Q: The target is a putative small secreted protein from Golovinomyces cichoracearum, a powdery mildew fungus, and the sequence may be only one domain of it. Two sequences set the scene.
Target: MSVVSSPLAQDSKTGPDLNRRSVLRSQKYEDLQISDGVAGNAEQEAATRFKGIDLNNLASVSDEDVKLIKGIHDVAENAELKAFEPAIAKASGPELDALKIGKIKNKVLKTSATVLQLQIRIEKGEKIDPEDFKIQKKKKDANIALDKKASGKESKGVNFNGSN
Starting binder: NEPIPLFLALLQTLLGASLPPEEIEALASGEGMTDEEIADRVADVLLAMHPTSTADEEILEVFIAFADPEDIPVMELMLQRKKERREAYLRQ

Predicted starting complex, target first:
């Protein structure tokens, strides 16, 4: 009978958080945006872009996923400045109305990403200024309220070349 | 299931952490108050909450873009009074 020497058994945590698999991936803005369609559900639509993040265990979210969530904010911000604003400036009538609503839905995506990444960092034990979190949550809630006010109206997205 | 009026939604968003709902509803109704009185009260509360932040001013600007015409004057006055208070606070 050969005796197999036990490898050094791993404690409950053998490596850093790198053992946790990323659940998000880099995506083009055209696949992330929520602006095409109908107003009223932007909060829920934005939440689908973070599908896979375990909301019941935010402390376990990988550093790569946090970076990808911040990237959603960044690409949405760039789409606002570089695509929505110029399109709105050129539009009129019903197209202008739909683009303005699309910009609000994009702001819901942007601010949802910011609030989520702050929530994750808080759960990981980072000292986040509670005032900063309250402010970002306030901006998110404001954009959601505007989307709900426009409920049922057409919303129009933009073409923007970027990724999170 | 009717959406609440935009002006009430704005005041709930801006003031909900600081004032009870019945005071917010009274401000939104405007009964017995001028636009100046409403704007000064709102600006005082917002300054006390976030004396150096521009976030409430940014929220106001976004709401004004969607406001019914009858609400725009009081919203613009709220924005002006809040900016004035923040600027004065930063100067002291």
């Amino acid at each position: 009978m050969s005796v197999v020497s036990s490898p050094l058994a791993q404690d409950s945590k053998t490596g850093p958080d790198l053992n946790r698999r990323s659940v998000l991936r880099s995506q083009k803005y055209e696949d992330l945006q929520i602006s095409d369609g109908v107003a009223g559900n932007a909060e829920q639509e934005a939440a689908t872009r973070f599908k896979g993040i375990d909301l019941n265990n935010l402390a376990s979210v990988s550093d790569e996923d946090v970076k990808l969530i911040k990237g959603i904010h960044d690409v949405a911000e760039n789409a606002e400045l570089k695509a929505f604003e110029p399109a709105i400036a050129k539009a009129s009538g019903p197209e202008l109305d739909a683009l303005k609503i699309g910009k609000i839905k994009n702001k819901v995506l942007k601010t949802s990403a910011t609030v989520l990444q702050l929530q994750i960092r808080i759960e990981k034990g980072e000292k986040i200024d509670p005032e900063d979190f309250k402010i970002q949550k306030k901006k998110k809630d404001a954009n959601i309220a505007l989307d709900k006010k426009a409920s049922g109206k057409e919303s129009k997205g933009v073409n923007f070349n970027g990724s999170n | 299931n009717e959406p609440i009026p935009l002006f009430l939604a704005l005041l709930q968003t801006l003031l909900g952490a600081s004032l009870p709902p019945e005071e917010i509803e009274a401000l939104a109704s405007g009964e017995g108050m001028t636009d100046e009185e409403i704007a000064d009260r709102v600006a005082d509360v917002l300054l006390a909450m976030h004396p150096t932040s521009t976030a409430d001013e940014e929220i106001l600007e976004v709401f004004i873009a969607f406001a019914d015409p009858e609400d725009i004057p009081v919203m613009e006055l709220m924005l002006q009074r809040k900016k004035e208070r923040r600027e004065a606070y930063l100067r002291q």
Where does the binder sit, and what is the evidence?

A: The 92-residue minibinder lies against helices near the target's C-terminal end. That surface mixes lysines, such as Lys138, Lys139 and Lys149, with a greasy patch around Ile104, Ala142 and Leu146. The binder meets it mainly with helix 1 and helix 4. In helix 4, Asp56 and Glu58 form salt bridges with Lys138 and Lys139, while Ile59, Val62, Phe63 and Phe66 cover the greasy patch. All structures and all verdicts on binding here are computed, not measured at the bench.

Q: The first candidate is T13I/D68E. Thr13, in helix 1, rests against the target's Ala142; Asp68, in a loop, has no steady contact. Claim: this candidate is a better binder than the starting design. Agree or disagree?

A: Agree; it is predicted to bind better, and both mutations carry forward. Ile13 now reaches Asp141 as well as Ala142, and the binder's Ile59 adds contact with Lys139. Glu68 still touches nothing steadily. The larger, greasier side chain at 13 may help, but the mutations came together, so the credit stays shared.

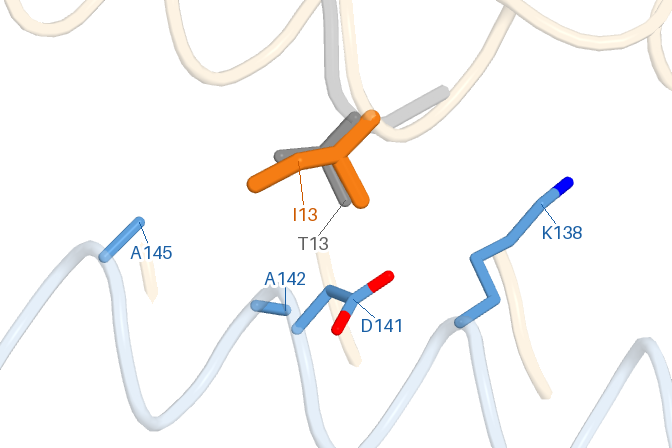
Close-up of T13I, with the old side chain gray, the new one orange, and the target's Lys138, Asp141, Ala142 and Ala145 blue. In every panel, a dashed line is a polar contact in that particular model; some don't hold up in repeat predictions, and the text doesn't count them.

Q: Next is L46P/D56E. Leu46, in helix 3, only grazes Lys138, and Asp56, in helix 4, holds a salt bridge with that same lysine. What is the predicted effect on complex formation?

A: Complex formation is predicted to be strongly disfavoured, so the incumbent stays. Pro46 has no steady contact, Glu56 merely brushes Lys138, and the hydrogen bond from the binder's His50 to Glu131 disappears. Losing the salt bridge probably hurts, and proline often disrupts a helix, but this pair cannot separate the two effects.

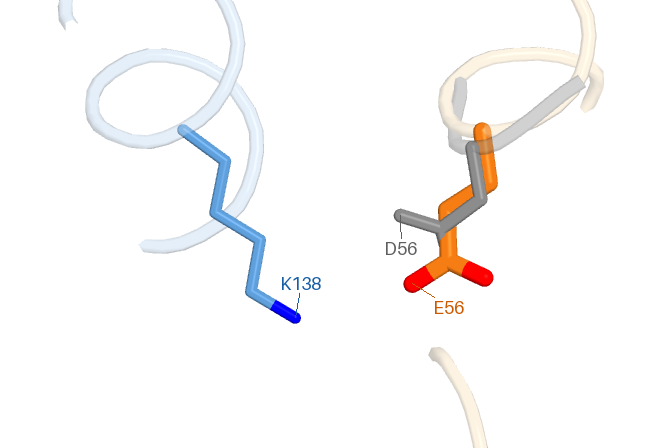
Close-up of D56E beside the target's Lys138.

Q: Take position 46 alone, then: L46I, with Leu46 again grazing Lys138. Is binding gained or reduced?

A: Neither; predicted binding is about unchanged, and the incumbent stays. Ile46 loses even the light touch on Lys138. The likely reading is that so slight a contact contributes little, and one greasy residue replaces another of the same size.

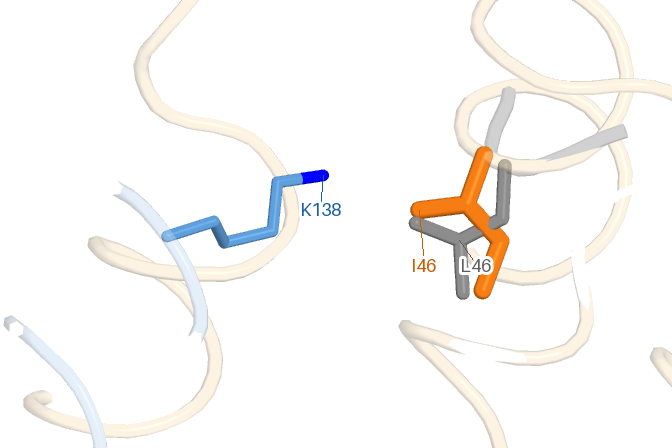
Close-up of L46I beside the target's Lys138.

Q: Now S53I. Ser53 sits in the loop before helix 4 and lightly touches the target's Ile135. Does the mutation make the binder stick better?

A: No, it is predicted to make binding much worse, and the incumbent stays. Ile53 does settle against Ile135, and Leu6 gains Leu146. But the backbone hydrogen bond from Leu14 to Lys138 goes, as does Ile59's contact with Lys139. The new greasy contact apparently does not repay those losses.

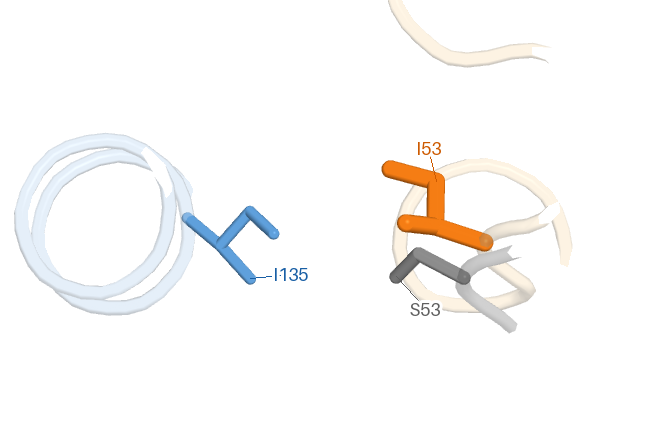
Close-up of S53I beside the target's Ile135.

Q: The next candidate is E2P/A65E. Glu2, near the start of the chain, and Ala65, in helix 4, both lack steady contact with the target. How would you characterise the impact on the bound state?

A: The bound state is predicted to be stabilised, and both mutations join the incumbent. Pro2 still touches nothing steadily, while Glu65 comes just within reach of Lys100. An acid near a lysine is a plausible source of the gain, though the contact is faint and Pro2's share is unknown.

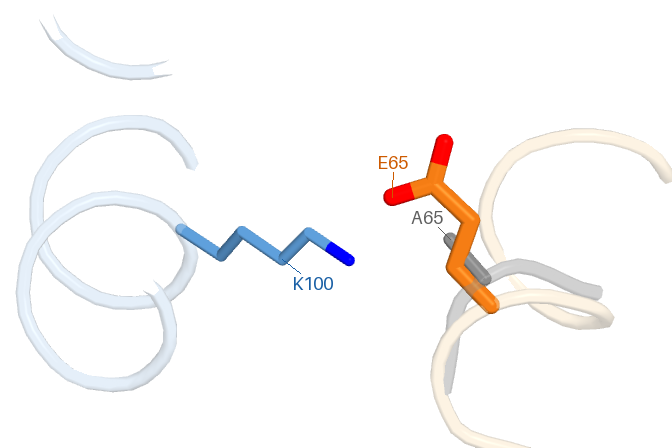
Close-up of A65E beside the target's Lys100.

Q: A17E is next. Ala17, in a loop, has no steady target contact. Claim: the candidate binds better than the incumbent. Agree or disagree?

A: Disagree; it is predicted to be about equal, so the incumbent stays. Glu17 now lies against Lys134, but no salt bridge appears. An acid near a lysine is apparently not enough by itself to bring a gain here.

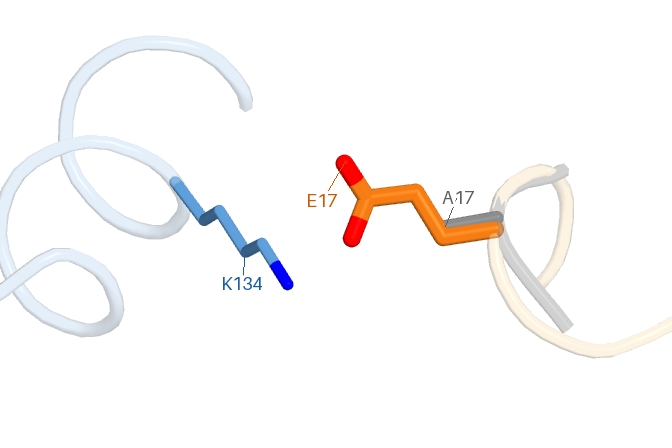
Close-up of A17E beside the target's Lys134.

Q: Consider F63E. Phe63, in helix 4, covers the target's Ala142 and Leu146. Predict the outcome for complex formation.

A: Complex formation is predicted to be strongly disfavoured, and the incumbent stays. Glu63 keeps Leu146 but loses Ala142, and the neighbouring Val62 lets go of Leu146. Ala55 picks up Ile135, without rescuing the design. The probable reason is that a charged side chain suits this greasy patch poorly.

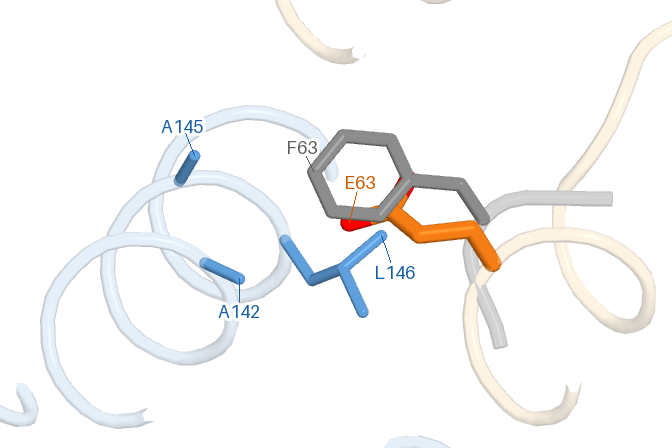
Close-up of F63E beside the target's Ala142, Ala145 and Leu146.

Q: Then A55R/E68L. Ala55, early in helix 4, lightly touches Ile135 and Lys139. In the incumbent, the loop residue Glu68 forms a salt bridge with Lys149. Is binding gained or reduced?

A: Reduced, by a wide margin in the prediction, and the incumbent stays. The model cannot place this candidate reliably, so new contacts cannot be read. Arg55 adds positive charge near lysines, and Leu68 gives up an acid that was paired with one. Either could contribute; the pair does not say which.

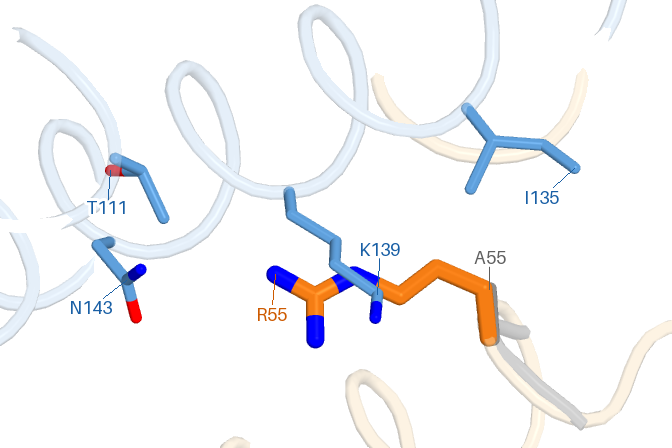
Close-up of A55R, with the candidate laid onto the earlier design's pose, near the target's Thr111, Ile135, Lys139 and Asn143.

Q: What about E58I? Glu58, in helix 4, forms a salt bridge with Lys139. Does this mutation make the binder stick better?

A: No, binding is predicted to become much worse, and the incumbent stays. The binder adopts a different pose, in which Ile58 lies against Lys149. Isoleucine cannot replace the charge pairing with Lys139, which likely helps hold the original arrangement.

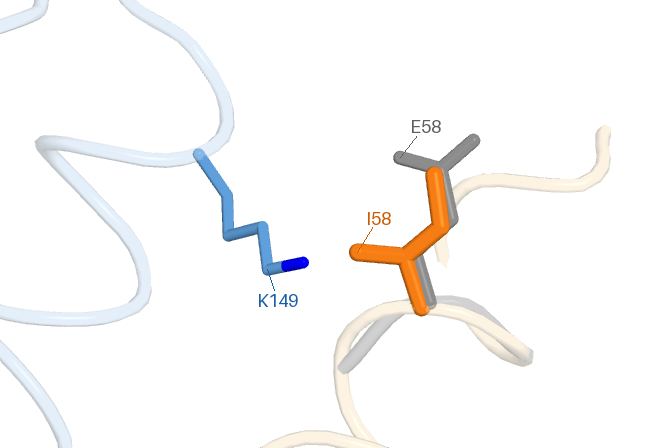
Close-up of E58I beside the target's Lys149, with the old binder laid onto the new pose.

Q: F66L keeps a greasy residue in helix 4. Phe66 rests on Ile104 and Leu146. How does the swap affect the bound state?

A: The bound state is predicted to be destabilised, and the incumbent stays. Leu66 touches the same two residues, so the contact list does not explain the drop. The smaller side chain, without an aromatic ring, may simply fill the site less well.

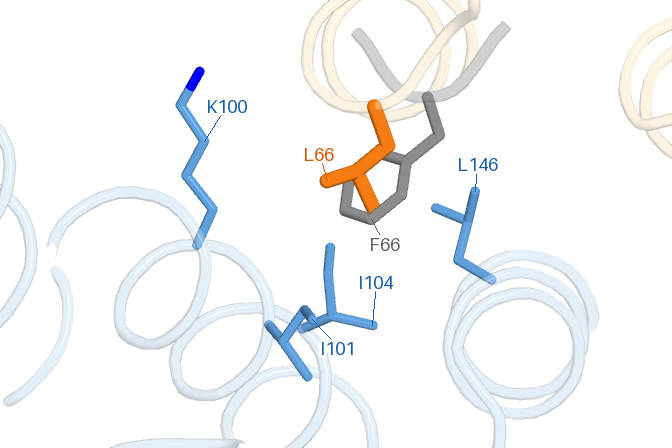
Close-up of F66L beside the target's Lys100, Ile101, Ile104 and Leu146.

Q: The next candidate is F63L/E68A. Phe63 covers Ala142 and Leu146, and Glu68 forms its salt bridge with Lys149. Claim: it is a better binder than the incumbent. Agree or disagree?

A: Disagree; it is predicted to bind far worse, and the incumbent stays. Leu63 keeps Leu146 but drops Ala142, and Ala68 touches nothing steadily. Ile13 gains Ala145 and Leu146, and Ala55 gains Lys139, yet these do not compensate. Lost bulk at 63 and lost charge at 68 are both plausible causes, left unseparated.

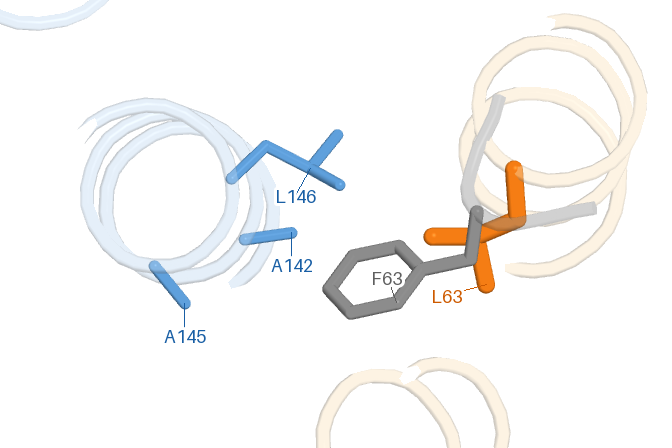
Close-up of F63L beside the target's Ala142, Ala145 and Leu146.

Q: Now S53A/D56E. Ser53 lightly touches Ile135, and Asp56 has its salt bridge with Lys138. What happens to complex formation?

A: It is predicted to be disfavoured, and the incumbent stays. Ala53 loses its light contact. Glu56 keeps the salt bridge and also lies along Lys138, while Ile13 gains contact with that lysine. The contacts do not explain the decline, and neither mutation can be blamed alone.

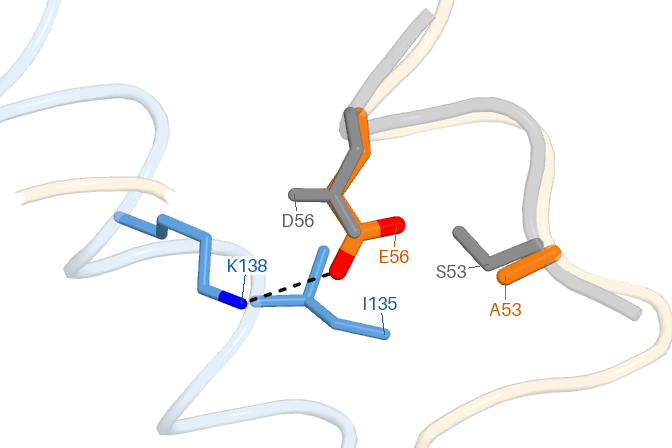
Close-up of D56E and S53A beside the target's Ile135 and Lys138.

Q: Next, S53D/E58V. Ser53 again touches Ile135 lightly, and Glu58 pairs with Lys139. Is binding gained or reduced?

A: Reduced, and heavily, according to the prediction; the incumbent stays. Asp53 forms a salt bridge with Lys134, but Val58 only lies against Ile135 and Lys139. The pose shifts, costing Ile13's contact with Ala142 and the hydrogen bonds from Leu14 and His50. Glu65 also ends up near the target's Glu80 and Glu85, where like charges repel. Losing the acid at 58 is a likely contributor, since E58I alone also fared badly.

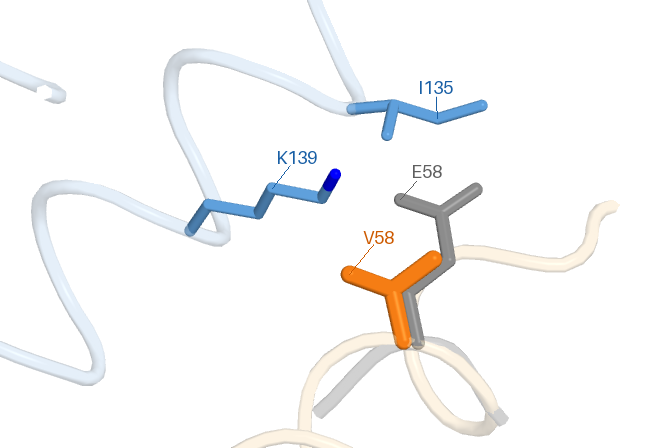
Close-up of E58V beside the target's Ile135 and Lys139, with the old binder laid onto the new pose.

Q: I59K/F63D changes two helix 4 residues. Ile59 rests on Lys138, Lys139 and Ala142; Phe63 covers Ala142 and Leu146. Does the candidate stick better?

A: No, it is predicted to bind much worse, and the incumbent stays. No trustworthy pose emerges, so its contacts remain unknown. A lysine at 59 would bring positive charge towards lysines, and an aspartate at 63 would put charge by the greasy patch. Both are reasonable suspects.

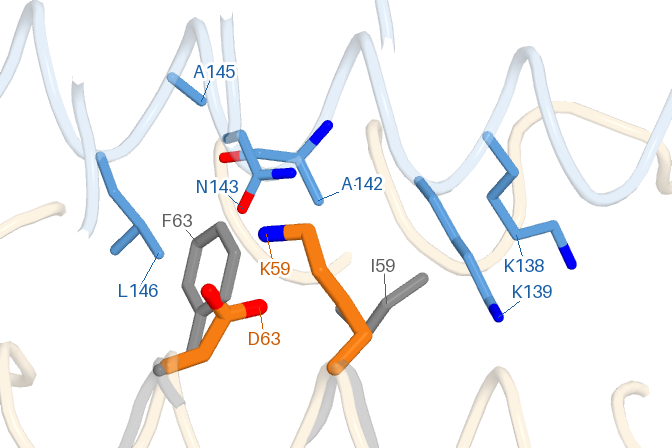
Close-up of I59K and F63D, with the candidate laid onto the earlier design's pose, near the target's Lys138, Lys139, Ala142, Asn143, Ala145 and Leu146.

Q: Try V62D. Val62, in helix 4, rests on the target's Leu146. How would you characterise its impact on the bound state?

A: The bound state is predicted to be stabilised, and V62D joins the incumbent. Asp62 gives up Leu146 for a salt bridge with Lys107. Glu65 now forms one with Lys100, and Phe66 adds Ile101. The likely gain is charge pairing, at a position where an acid can reach a lysine.

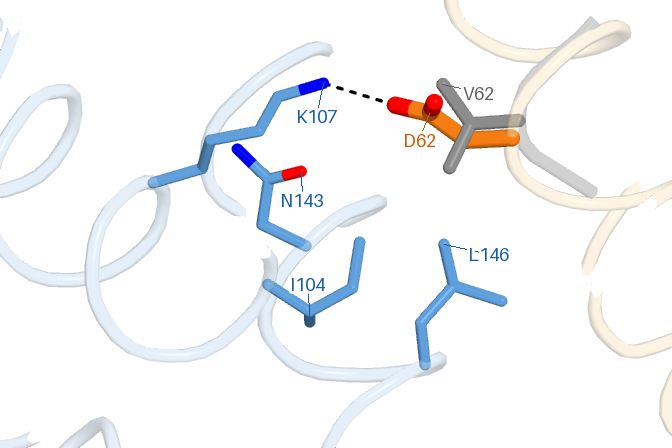
Close-up of V62D beside the target's Ile104, Lys107, Asn143 and Leu146.

Q: D56L/E65R comes next. Asp56 pairs with Lys138, and Glu65 with Lys100. Claim: this candidate outbinds the incumbent. Agree or disagree?

A: Disagree; it is predicted to bind far worse, and the incumbent stays. Leu56 barely meets Lys138, and Arg65 has no steady contact. Glu58's salt bridge, His50's hydrogen bond to Lys138 and Phe66's contact with Ile101 also vanish. New contacts from Leu6 and Ile13 do not offset this. Removing two acids from a lysine-rich surface probably explains much of it, without showing which matters more.

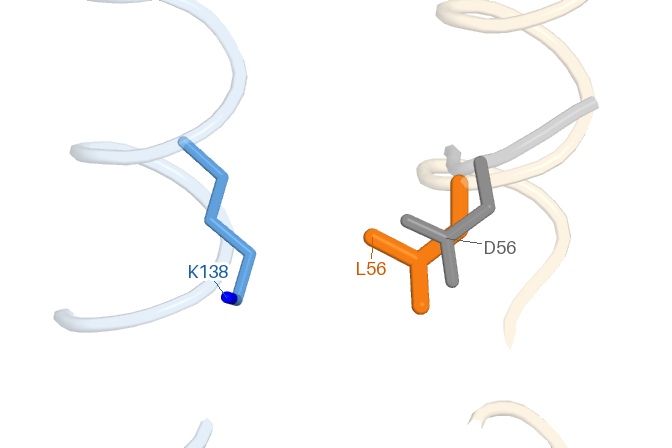
Close-up of D56L beside the target's Lys138.

Q: And I13T/M49H? Ile13 rests on Asp141 and Ala142, while Met49, in helix 3, lightly touches Glu131 and Lys138. What is predicted for complex formation?

A: Complex formation is predicted to be disfavoured, and the incumbent stays. Thr13 keeps Ala142 but loses Asp141, and His49 has no steady contact. His50 trades its hydrogen bond to Lys138 for contact with Glu131, and Ile59 loses Lys139. The smaller, more polar residue at 13 may matter, but M49H clouds the verdict.

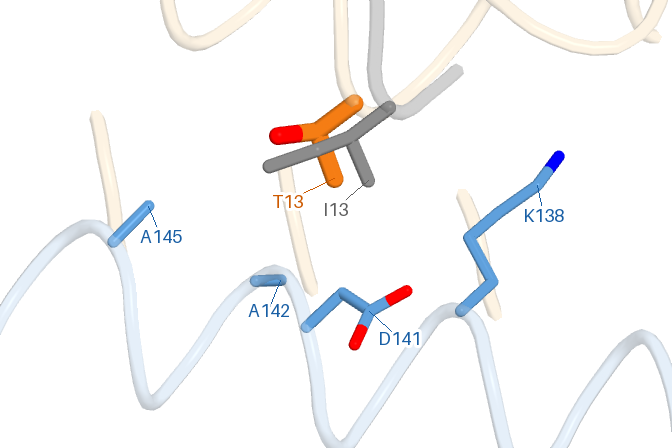
Close-up of I13T beside the target's Lys138, Asp141, Ala142 and Ala145.

Q: Which design stands at the end, and how does it compare with the start?

A: The incumbent carrying E2P, T13I, V62D, A65E and D68E is the overall best, predicted to bind far better than the starting design, with a confidently modelled interface.
Final binder: NPPIPLFLALLQILLGASLPPEEIEALASGEGMTDEEIADRVADVLLAMHPTSTADEEILEDFIEFAEPEDIPVMELMLQRKKERREAYLRQ

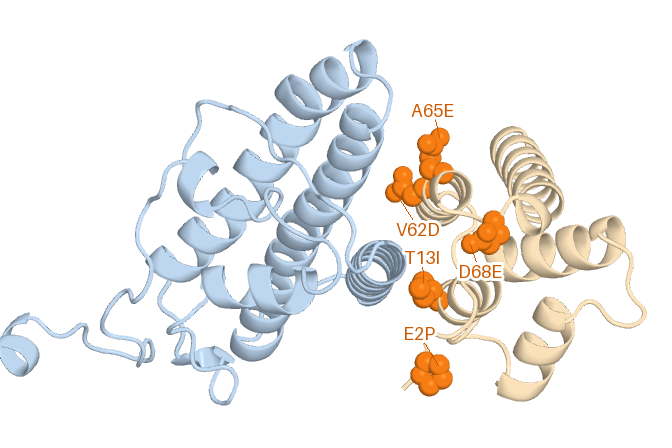
The whole final complex, with the target pale blue, the binder pale orange, and side chains that differ from the start shown as orange spheres.

Q: What, then, does this target want from a binder?

A: The predictions favor acids facing the lysines and greasy bulk over the patch between them. Glu58 opposite Lys139 has the clearest support among the original acids, because replacing it alone is predicted to be very costly. Asp62 opposite Lys107 is the clearest gain. Asp56, Glu65 and Glu68 pair with Lys138, Lys100 and Lys149, but their changes always came with others, so their separate worth is less certain. At 56, even glutamate, which can keep the salt bridge, appears only in weaker candidates.

Phe63 and Phe66 are best kept aromatic: a charge at 63 is predicted to be very harmful, and leucine at 66 also costs binding. Ile59 and Ile13 suit greasy side chains, though their evidence comes from paired mutations. Ser53 is best left alone, as isoleucine there is predicted to do serious damage. What to avoid is positive charge facing the lysines, charge on the patch under Phe63, and the assumption that any added contact helps: Glu17 reaches a lysine for no predicted gain.